User: A tryptophan on a helix, near a loop rich in aspartates, marks this site on a universal stress protein from Actinomycetota.

The target sequence is: MPRYLVVANQTLGGQALLDRLEEGASEGSCSIHVLVPASADPTDVFHDEDADVRLAEKRLAKALERFDDLDATVTGEVGDHRAADAVGDVLRRGEEFDRIIVSTLPAGVSRWLRLDLLSQIERTADIPVELIVSEERPIRDG

My starting minibinder, 73 residues long, is: SEELFLKMYAMYQLAQRTGDEYYVEKFLNLLKEYVEELAESDDEEDKEKYEDFKEFYYYRKSKYEARKARKNQ

In silico complex, binder last:
Amino acid sequence: MPRYLVVANQTLGGQALLDRLEEGASEGSCSIHVLVPASADPTDVFHDEDADVRLAEKRLAKALERFDDLDATVTGEVGDHRAADAVGDVLRRGEEFDRIIVSTLPAGVSRWLRLDLLSQIERTADIPVELIVSEERPIRDG
Amino acid sequence: SEELFLKMYAMYQLAQRTGDEYYVEKFLNLLKEYVEELAESDDEEDKEKYEDFKEFYYYRKSKYEARKARKNQ
Repeated sequence: MPRYLVVANQTLGGQALLDRLEEGASEGSCSIHVLVPASADPTDVFHDEDADVRLAEKRLAKALERFDDLDATVTGEVGDHRAADAVGDVLRRGEEFDRIIVSTLPAGVSRWLRLDLLSQIERTADIPVELIVSEERPIRDG
Repeated sequence: SEELFLKMYAMYQLAQRTGDEYYVEKFLNLLKEYVEELAESDDEEDKEKYEDFKEFYYYRKSKYEARKARKNQ
């Protein structure tokens, strides 16, 4: 029974991520844990932690409602502002996952930075990591 | 050079972890130097890196300057 750790912020509302999760759920019983790093921009070097956390929580809540129709058990949390650290915190709790799915925006983020993010997560986790590159803008929520 | 890249990357990580303006400015200065070094290289691999890291530099510099403008209000 596969267990997925999904790492996303701005792309939680994207079709590419939903399509991938529907594919996973159609292969039998699965569980999905959604981890939202507090910073929406993985290259951000500034901390406005309160506003970032509130927005991440809003995005998570919308995603959990959207994913409620999946044939899967879905849970979620907001984590550290750095994605690799957020993943590390989850894994240190002793939870086991079969795959990490990282969803990020290609626009405005260089190819090197997307690969660097993937490498950071791969160094933190000793499990397969998959990258979903979305060409959709995040869901507008005003 | 690899040494310049590693120095830049270390400051980038410190800036991300701390938000300290000192590390942000060091990061931007080292990134600019790295982009300039890539611009002077004849290596085909460095030509692709140049475009990628140049875009990264101007993106981050723009965000830094916008933040400074907001704080001066």

How do they fit together?

Expert: All the structures and effects on binding here come from computation, not from measurement. Binder F5 and Y9 in helix 1 and F53 in helix 3 gather around that tryptophan, target W112. Along the target loop, V45 meets binder Y12, A15 and V24, while F46 meets binder Y64 and R67. Binder R60 forms salt bridges with the loop's D41 and D44. This design is our first baseline.

User: What does F27R do in the binder?

Expert: It is predicted to weaken binding. F27, in helix 2, only grazes target V45, and the mutant cannot be placed reliably on the target. A charge may be unwelcome beside that valine, or may disturb the binder's own packing.

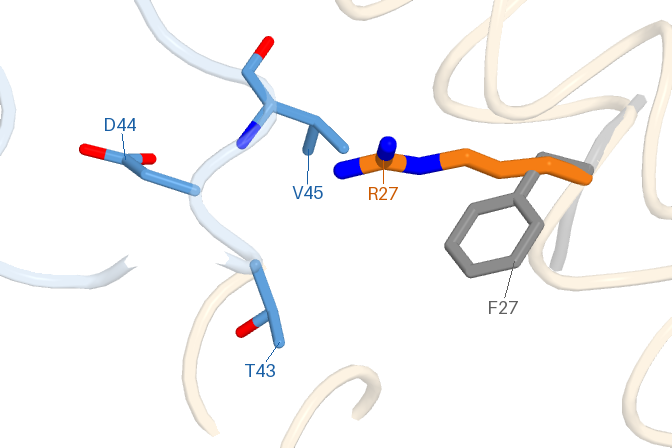
F27R is overlaid on the baseline pose near target T43, D44 and V45, with the old side chain gray, the new one orange and target residues blue. These views use one predicted model apiece and draw its polar contacts as dashes; the text goes by what most predictions agree on, which may be fewer bonds.

User: How about E3R+R67Y?

Expert: Predicted affinity is about the same, so the baseline stays. Position 3 in helix 1 makes no lasting target contact with either side chain. In helix 3, tyrosine rests against target F46 as arginine does, which may explain the tolerance.

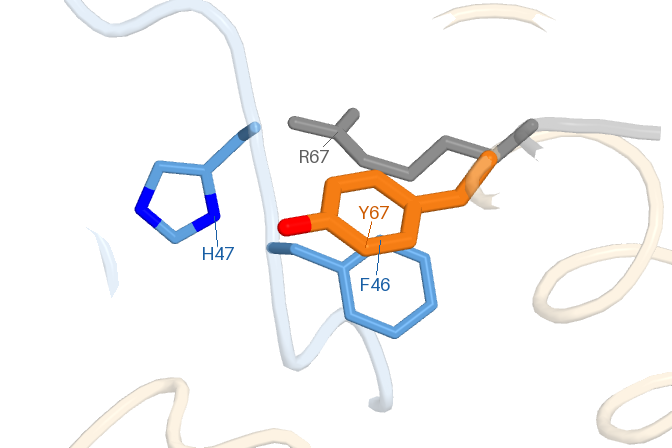
R67Y is shown with target F46 and H47.

User: What happens with Y9D+V24E?

Expert: This mutant is predicted to bind worse. Baseline Y9 lies against target W112 and hydrogen-bonds to D116, while V24 in helix 2 touches target V45. The mutant's pose is uncertain, but carboxylates plausibly suit neither an acidic neighbor nor a nonpolar one.

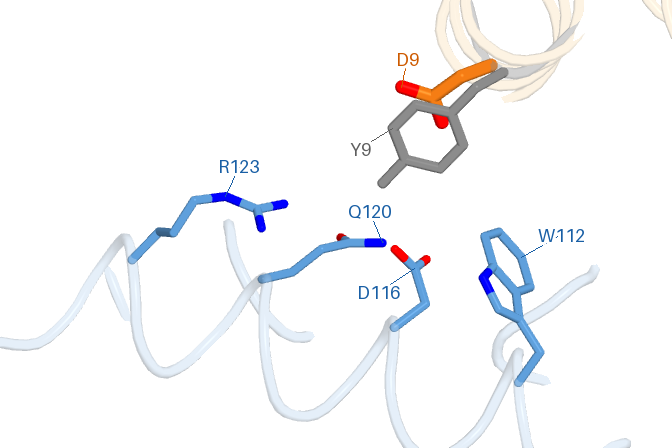
Y9D is overlaid on the baseline pose beside target W112, D116, Q120 and R123.

User: And Y9F+F53Y?

Expert: The pair is expected to hurt. It removes the hydroxyl that bonds to target D116 and adds one to a ring lying against target W112. With no dependable pose, neither mutation can be singled out.

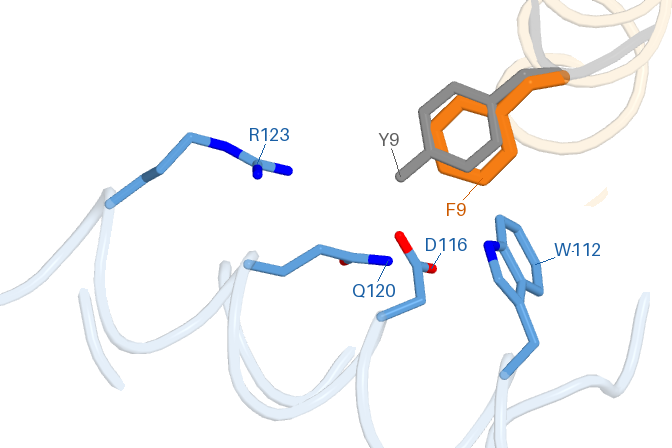
Y9F is superimposed on the baseline pose near target W112, D116, Q120 and R123.

User: What about T18Y+F53V?

Expert: Predicted affinity is lower. T18 in helix 1 only brushes target H47, whereas F53 sits against target W112. A small valine might leave that tryptophan less covered, although the mutant's placement is unresolved and the added tyrosine could also matter.

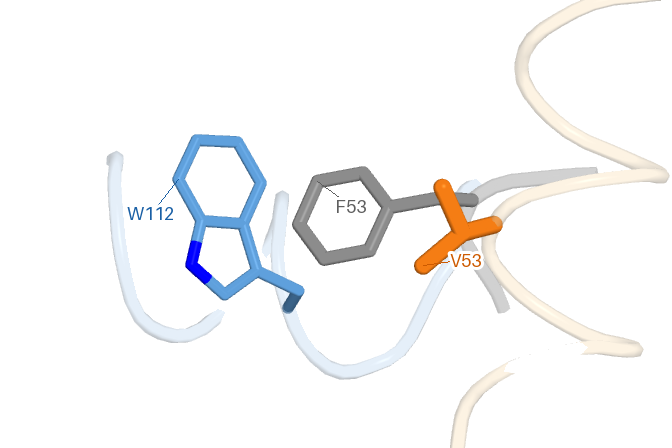
F53V is overlaid on the baseline pose next to target W112.

User: How does F27Y+R60I fare?

Expert: The modelled interface deteriorates, and no clear pose emerges. Isoleucine cannot reproduce R60's salt bridges to target D41 and D44 or its hydrogen bond to T43. That is a plausible cost, though the new hydroxyl near target V45 may contribute.

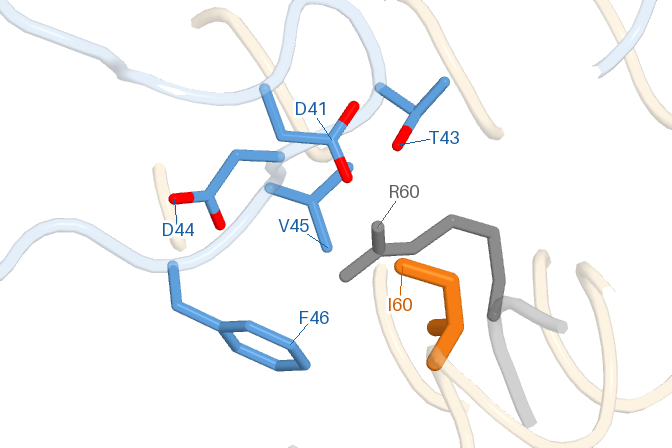
R60I appears with target D41, T43, D44, V45 and F46.

User: What does Y59R+R60Q do?

Expert: It is predicted to strengthen binding and becomes the baseline. In helix 3, Y59's hydrogen bond to target D41 gives way to R59's salt bridges with D41 and D44, plus a hydrogen bond to T43. Q60 bonds to target D44 and the V45 backbone. The pose shifts, taking binder F5 and Y9 off target W112 and bringing Y9 and Y12 onto target L113. The pair seems to preserve a positive partner for the acidic loop while adding a neutral one for its backbone.

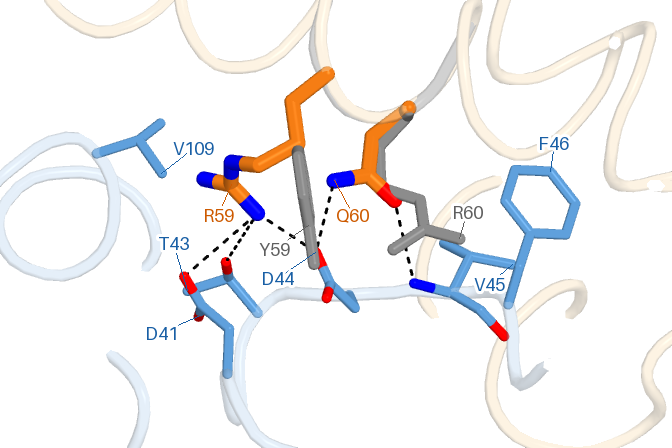
Y59R+R60Q is shown with the old binder laid onto the new pose, near target D41, T43, D44 and V45.

User: And F27V+K49P?

Expert: Predicted binding is essentially unchanged, so neither is kept. In the shifted pose, F27 contacts target V45 and K49 in helix 3 contacts target W112. Valine and proline preserve those contacts, although proline generally strains a helix.

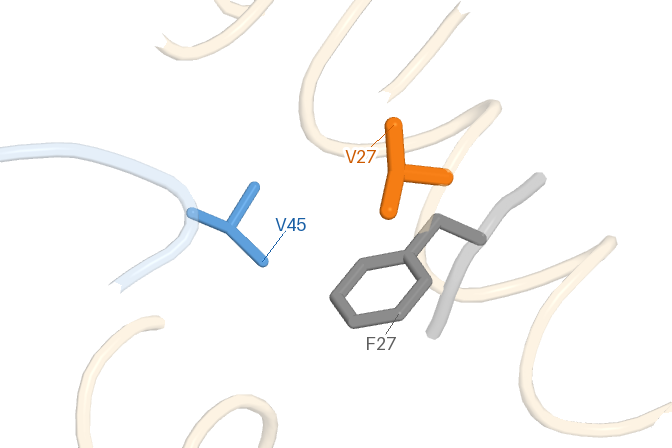
F27V is shown beside target V45.

User: What about reversing a charge with E48R?

Expert: The modelled interface is about as good, and the baseline stands. This helix 3 position trades a salt bridge with target R111 for a like-charge encounter. The contacts do not explain why that is tolerated.

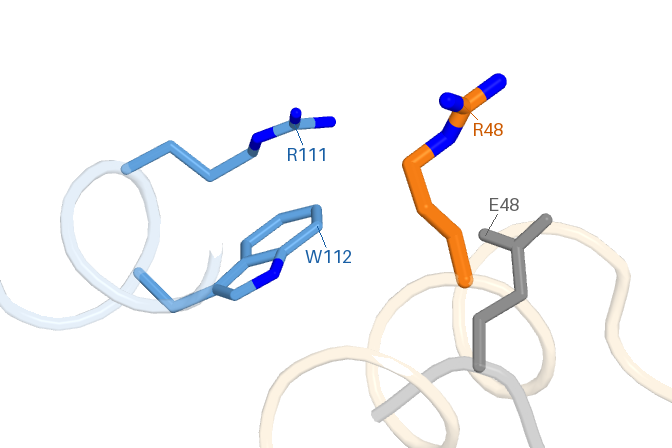
E48R appears with target R111 and W112.

User: What is the effect of Y64H?

Expert: It is expected to make little difference and is not adopted. Either ring at this helix 3 position leans on target F46, suggesting that the smaller one suffices.

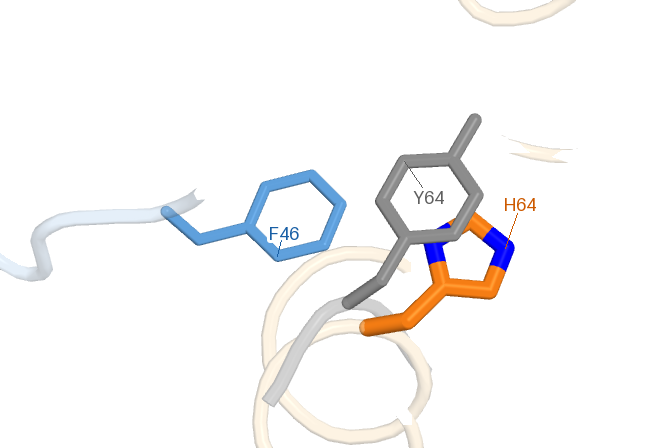
Y64H is shown next to target F46.

User: And R70Q?

Expert: Predicted affinity holds roughly steady, and R70 stays. Glutamine gives up a salt bridge to target D48. Near the end of helix 3, that pairing may be too exposed to water to contribute much.

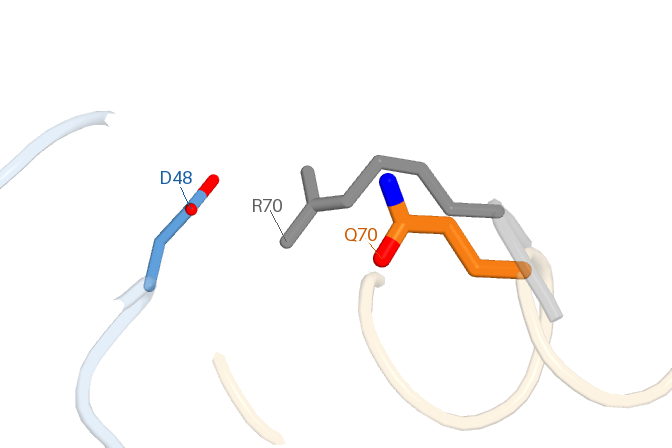
R70Q is shown with target D48.

User: How does Y9Q+Q60W fare?

Expert: It is predicted to bind far worse. Baseline Y9 rests on target L113 and bonds to its backbone, while Q60 bonds to target D44 and the V45 backbone. The mutant has no trustworthy pose. Tryptophan may crowd the loop, and losing the ring at position 9 may add to the cost.

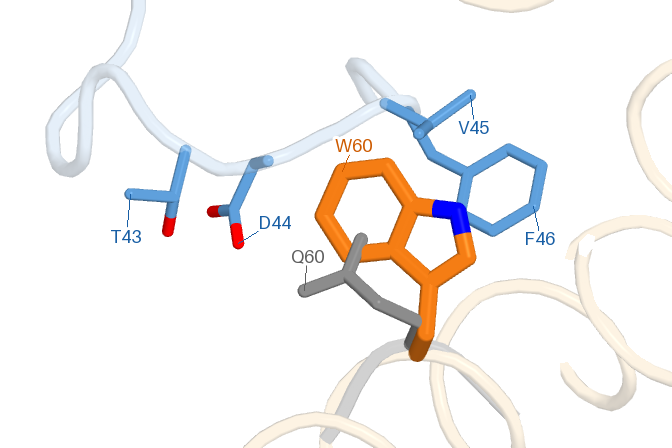
Q60W is overlaid on the baseline pose by target T43, D44, V45 and F46.

User: What does F56W do?

Expert: The modelled interface improves, making this the baseline. Like phenylalanine, tryptophan in helix 3 nestles against target T43, V109 and L113, but its ring NH can also donate a hydrogen bond, and it gains one to the T43 backbone. That probably suits this partly polar surface, although helix 1 contacts also rearrange.

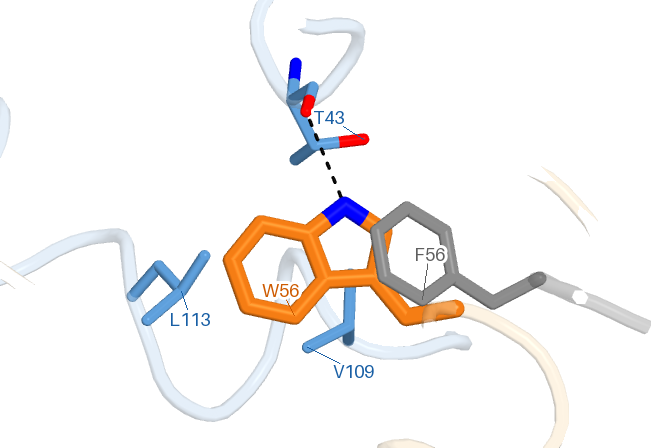
F56W appears among target T43, V109 and L113.

User: What about K49A+F53Y?

Expert: Predicted affinity is much lower. Alanine loses K49's contact with target W112. Tyrosine at 53 keeps target V109 but loses W112 and L113. Uncovering the tryptophan at both positions is a likely cause, though their shares cannot be separated.

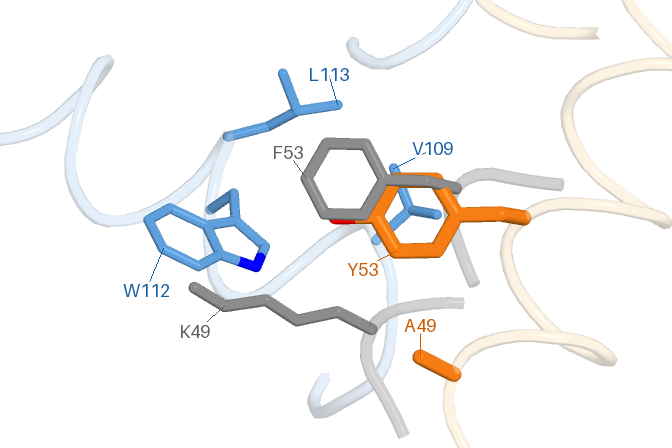
K49A+F53Y is shown with target V109, W112 and L113.

User: And V24G+K49M?

Expert: This pair is expected to help, and both mutations join the baseline. Methionine keeps lysine's contact with target W112, offering an uncharged chain that may suit the ring better. Glycine largely gives up V24's contact with target F46, which binder Q60 now meets. Either mutation could be responsible.

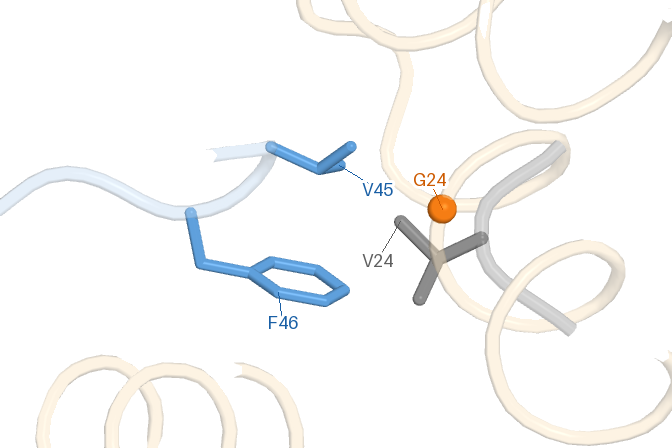
V24G is shown near target V45 and F46.

User: What happens with Y9F+Q13D?

Expert: The mutant is predicted to bind better and becomes the baseline. F9 still lies against target L113 and D116, without the hydrogen bond to D116. Also in helix 1, Q13 scarcely reaches target D116, whereas D13 forms a salt bridge with target R82. That pairing is an appealing explanation, but no mutant isolates it.

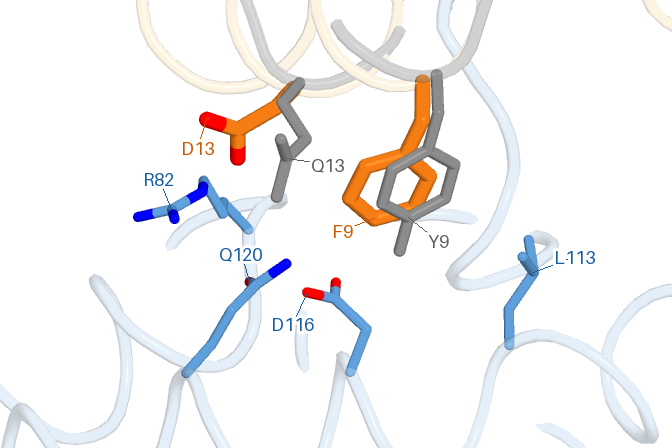
Y9F+Q13D appears with target R82, L113, D116 and Q120.

User: How about Q16N?

Expert: It is predicted to weaken binding. Q16 in helix 1 hydrogen-bonds to the target backbone at P42 and D44. The shorter asparagine keeps D44 but trades P42 for H47 and H81, and binder A15 leaves target V45. Glutamine's reach seems more useful than the replacement contacts.

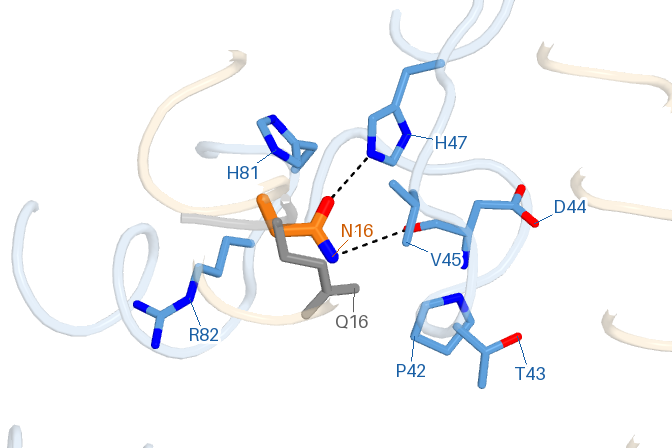
Q16N is shown with target residues including P42, D44, H47 and H81.

User: What does K63M do?

Expert: The modelled interface deteriorates. Methionine in helix 3 touches target D44 and F46 but cannot form lysine's salt bridge to D44. Binder R59 also loses its hydrogen bond to target T43. Positive charge appears to matter more here than added nonpolar contact.

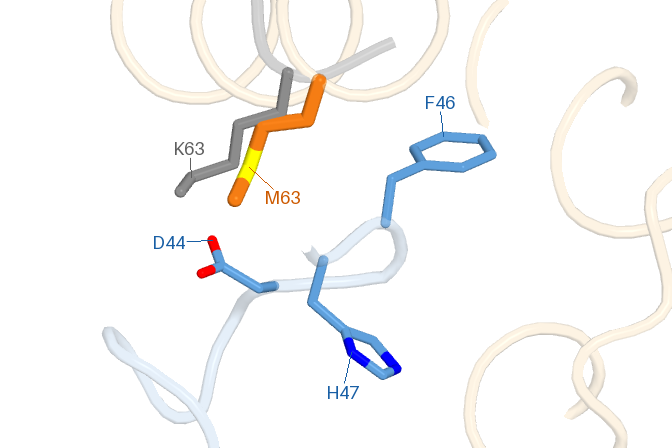
K63M appears beside target D44, F46 and H47.

User: And A15T+Q16I?

Expert: That is expected to hurt greatly. Threonine in helix 1 keeps alanine's contact with target V45. Isoleucine meets target H81 and R82, but its side chain cannot bond to the P42 and D44 backbone. Losing those bonds fits the Q16N result, though placing β-branched residues side by side in a helix may also be costly.

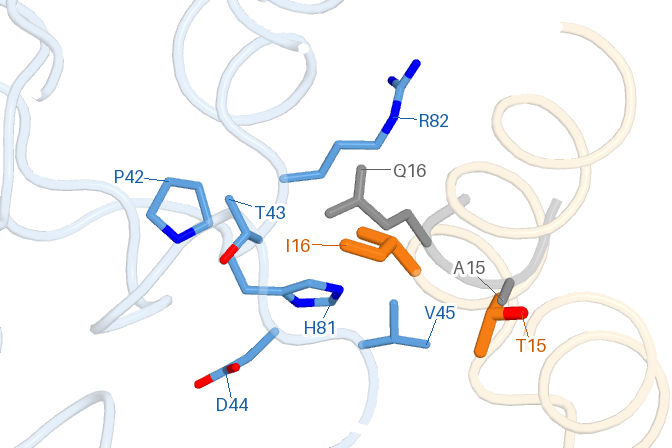
A15T+Q16I is shown with target residues including P42, D44, V45, H81 and R82.

User: Which design is best overall?

Expert: The one carrying Y9F+Q13D+V24G+K49M+F56W+Y59R+R60Q. It is predicted to bind far better than the start, with a confidently modelled interface.

Its sequence is: SEELFLKMFAMYDLAQRTGDEYYGEKFLNLLKEYVEELAESDDEEDKEMYEDFKEWYYRQKSKYEARKARKNQ

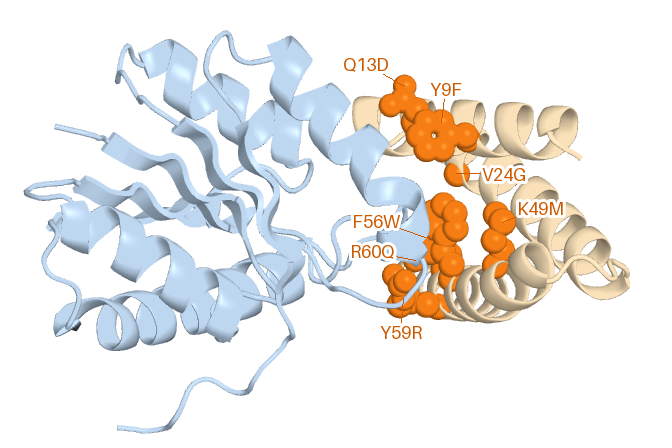
The final complex shows the target in pale blue and the binder in pale orange, with side chains that differ from the start as orange spheres.

User: So what does this target want from a binder?

Expert: At the target's acidic loop, the predictions favor positive charge from binder R59 and K63, together with backbone hydrogen bonds from binder Q16, W56 and Q60. The loop's nonpolar V45 and F46 are covered by binder Y12, A15, F27 and Y64, with smaller side chains tolerated at 27 and 64.

Around target V109, W112 and L113, they favor hydrophobic side chains: binder F9, M49, F53 and W56. Acidic binder residues meet the target's arginines, D13 with R82 and D52 with R111. Several of these preferences rest on paired mutations, and D52 on its modelled contacts alone. The salt bridges from binder positions 48 and 70 appear dispensable.

The predictions argue against shortening Q16, removing the charge at 63 or putting arginine at 27. More tentatively, since the evidence comes from pairs, they disfavor replacing F53, putting aspartate or glutamine at 9, and placing bulky hydrophobic side chains at 16 or 60, where the loop offers hydrogen bonds.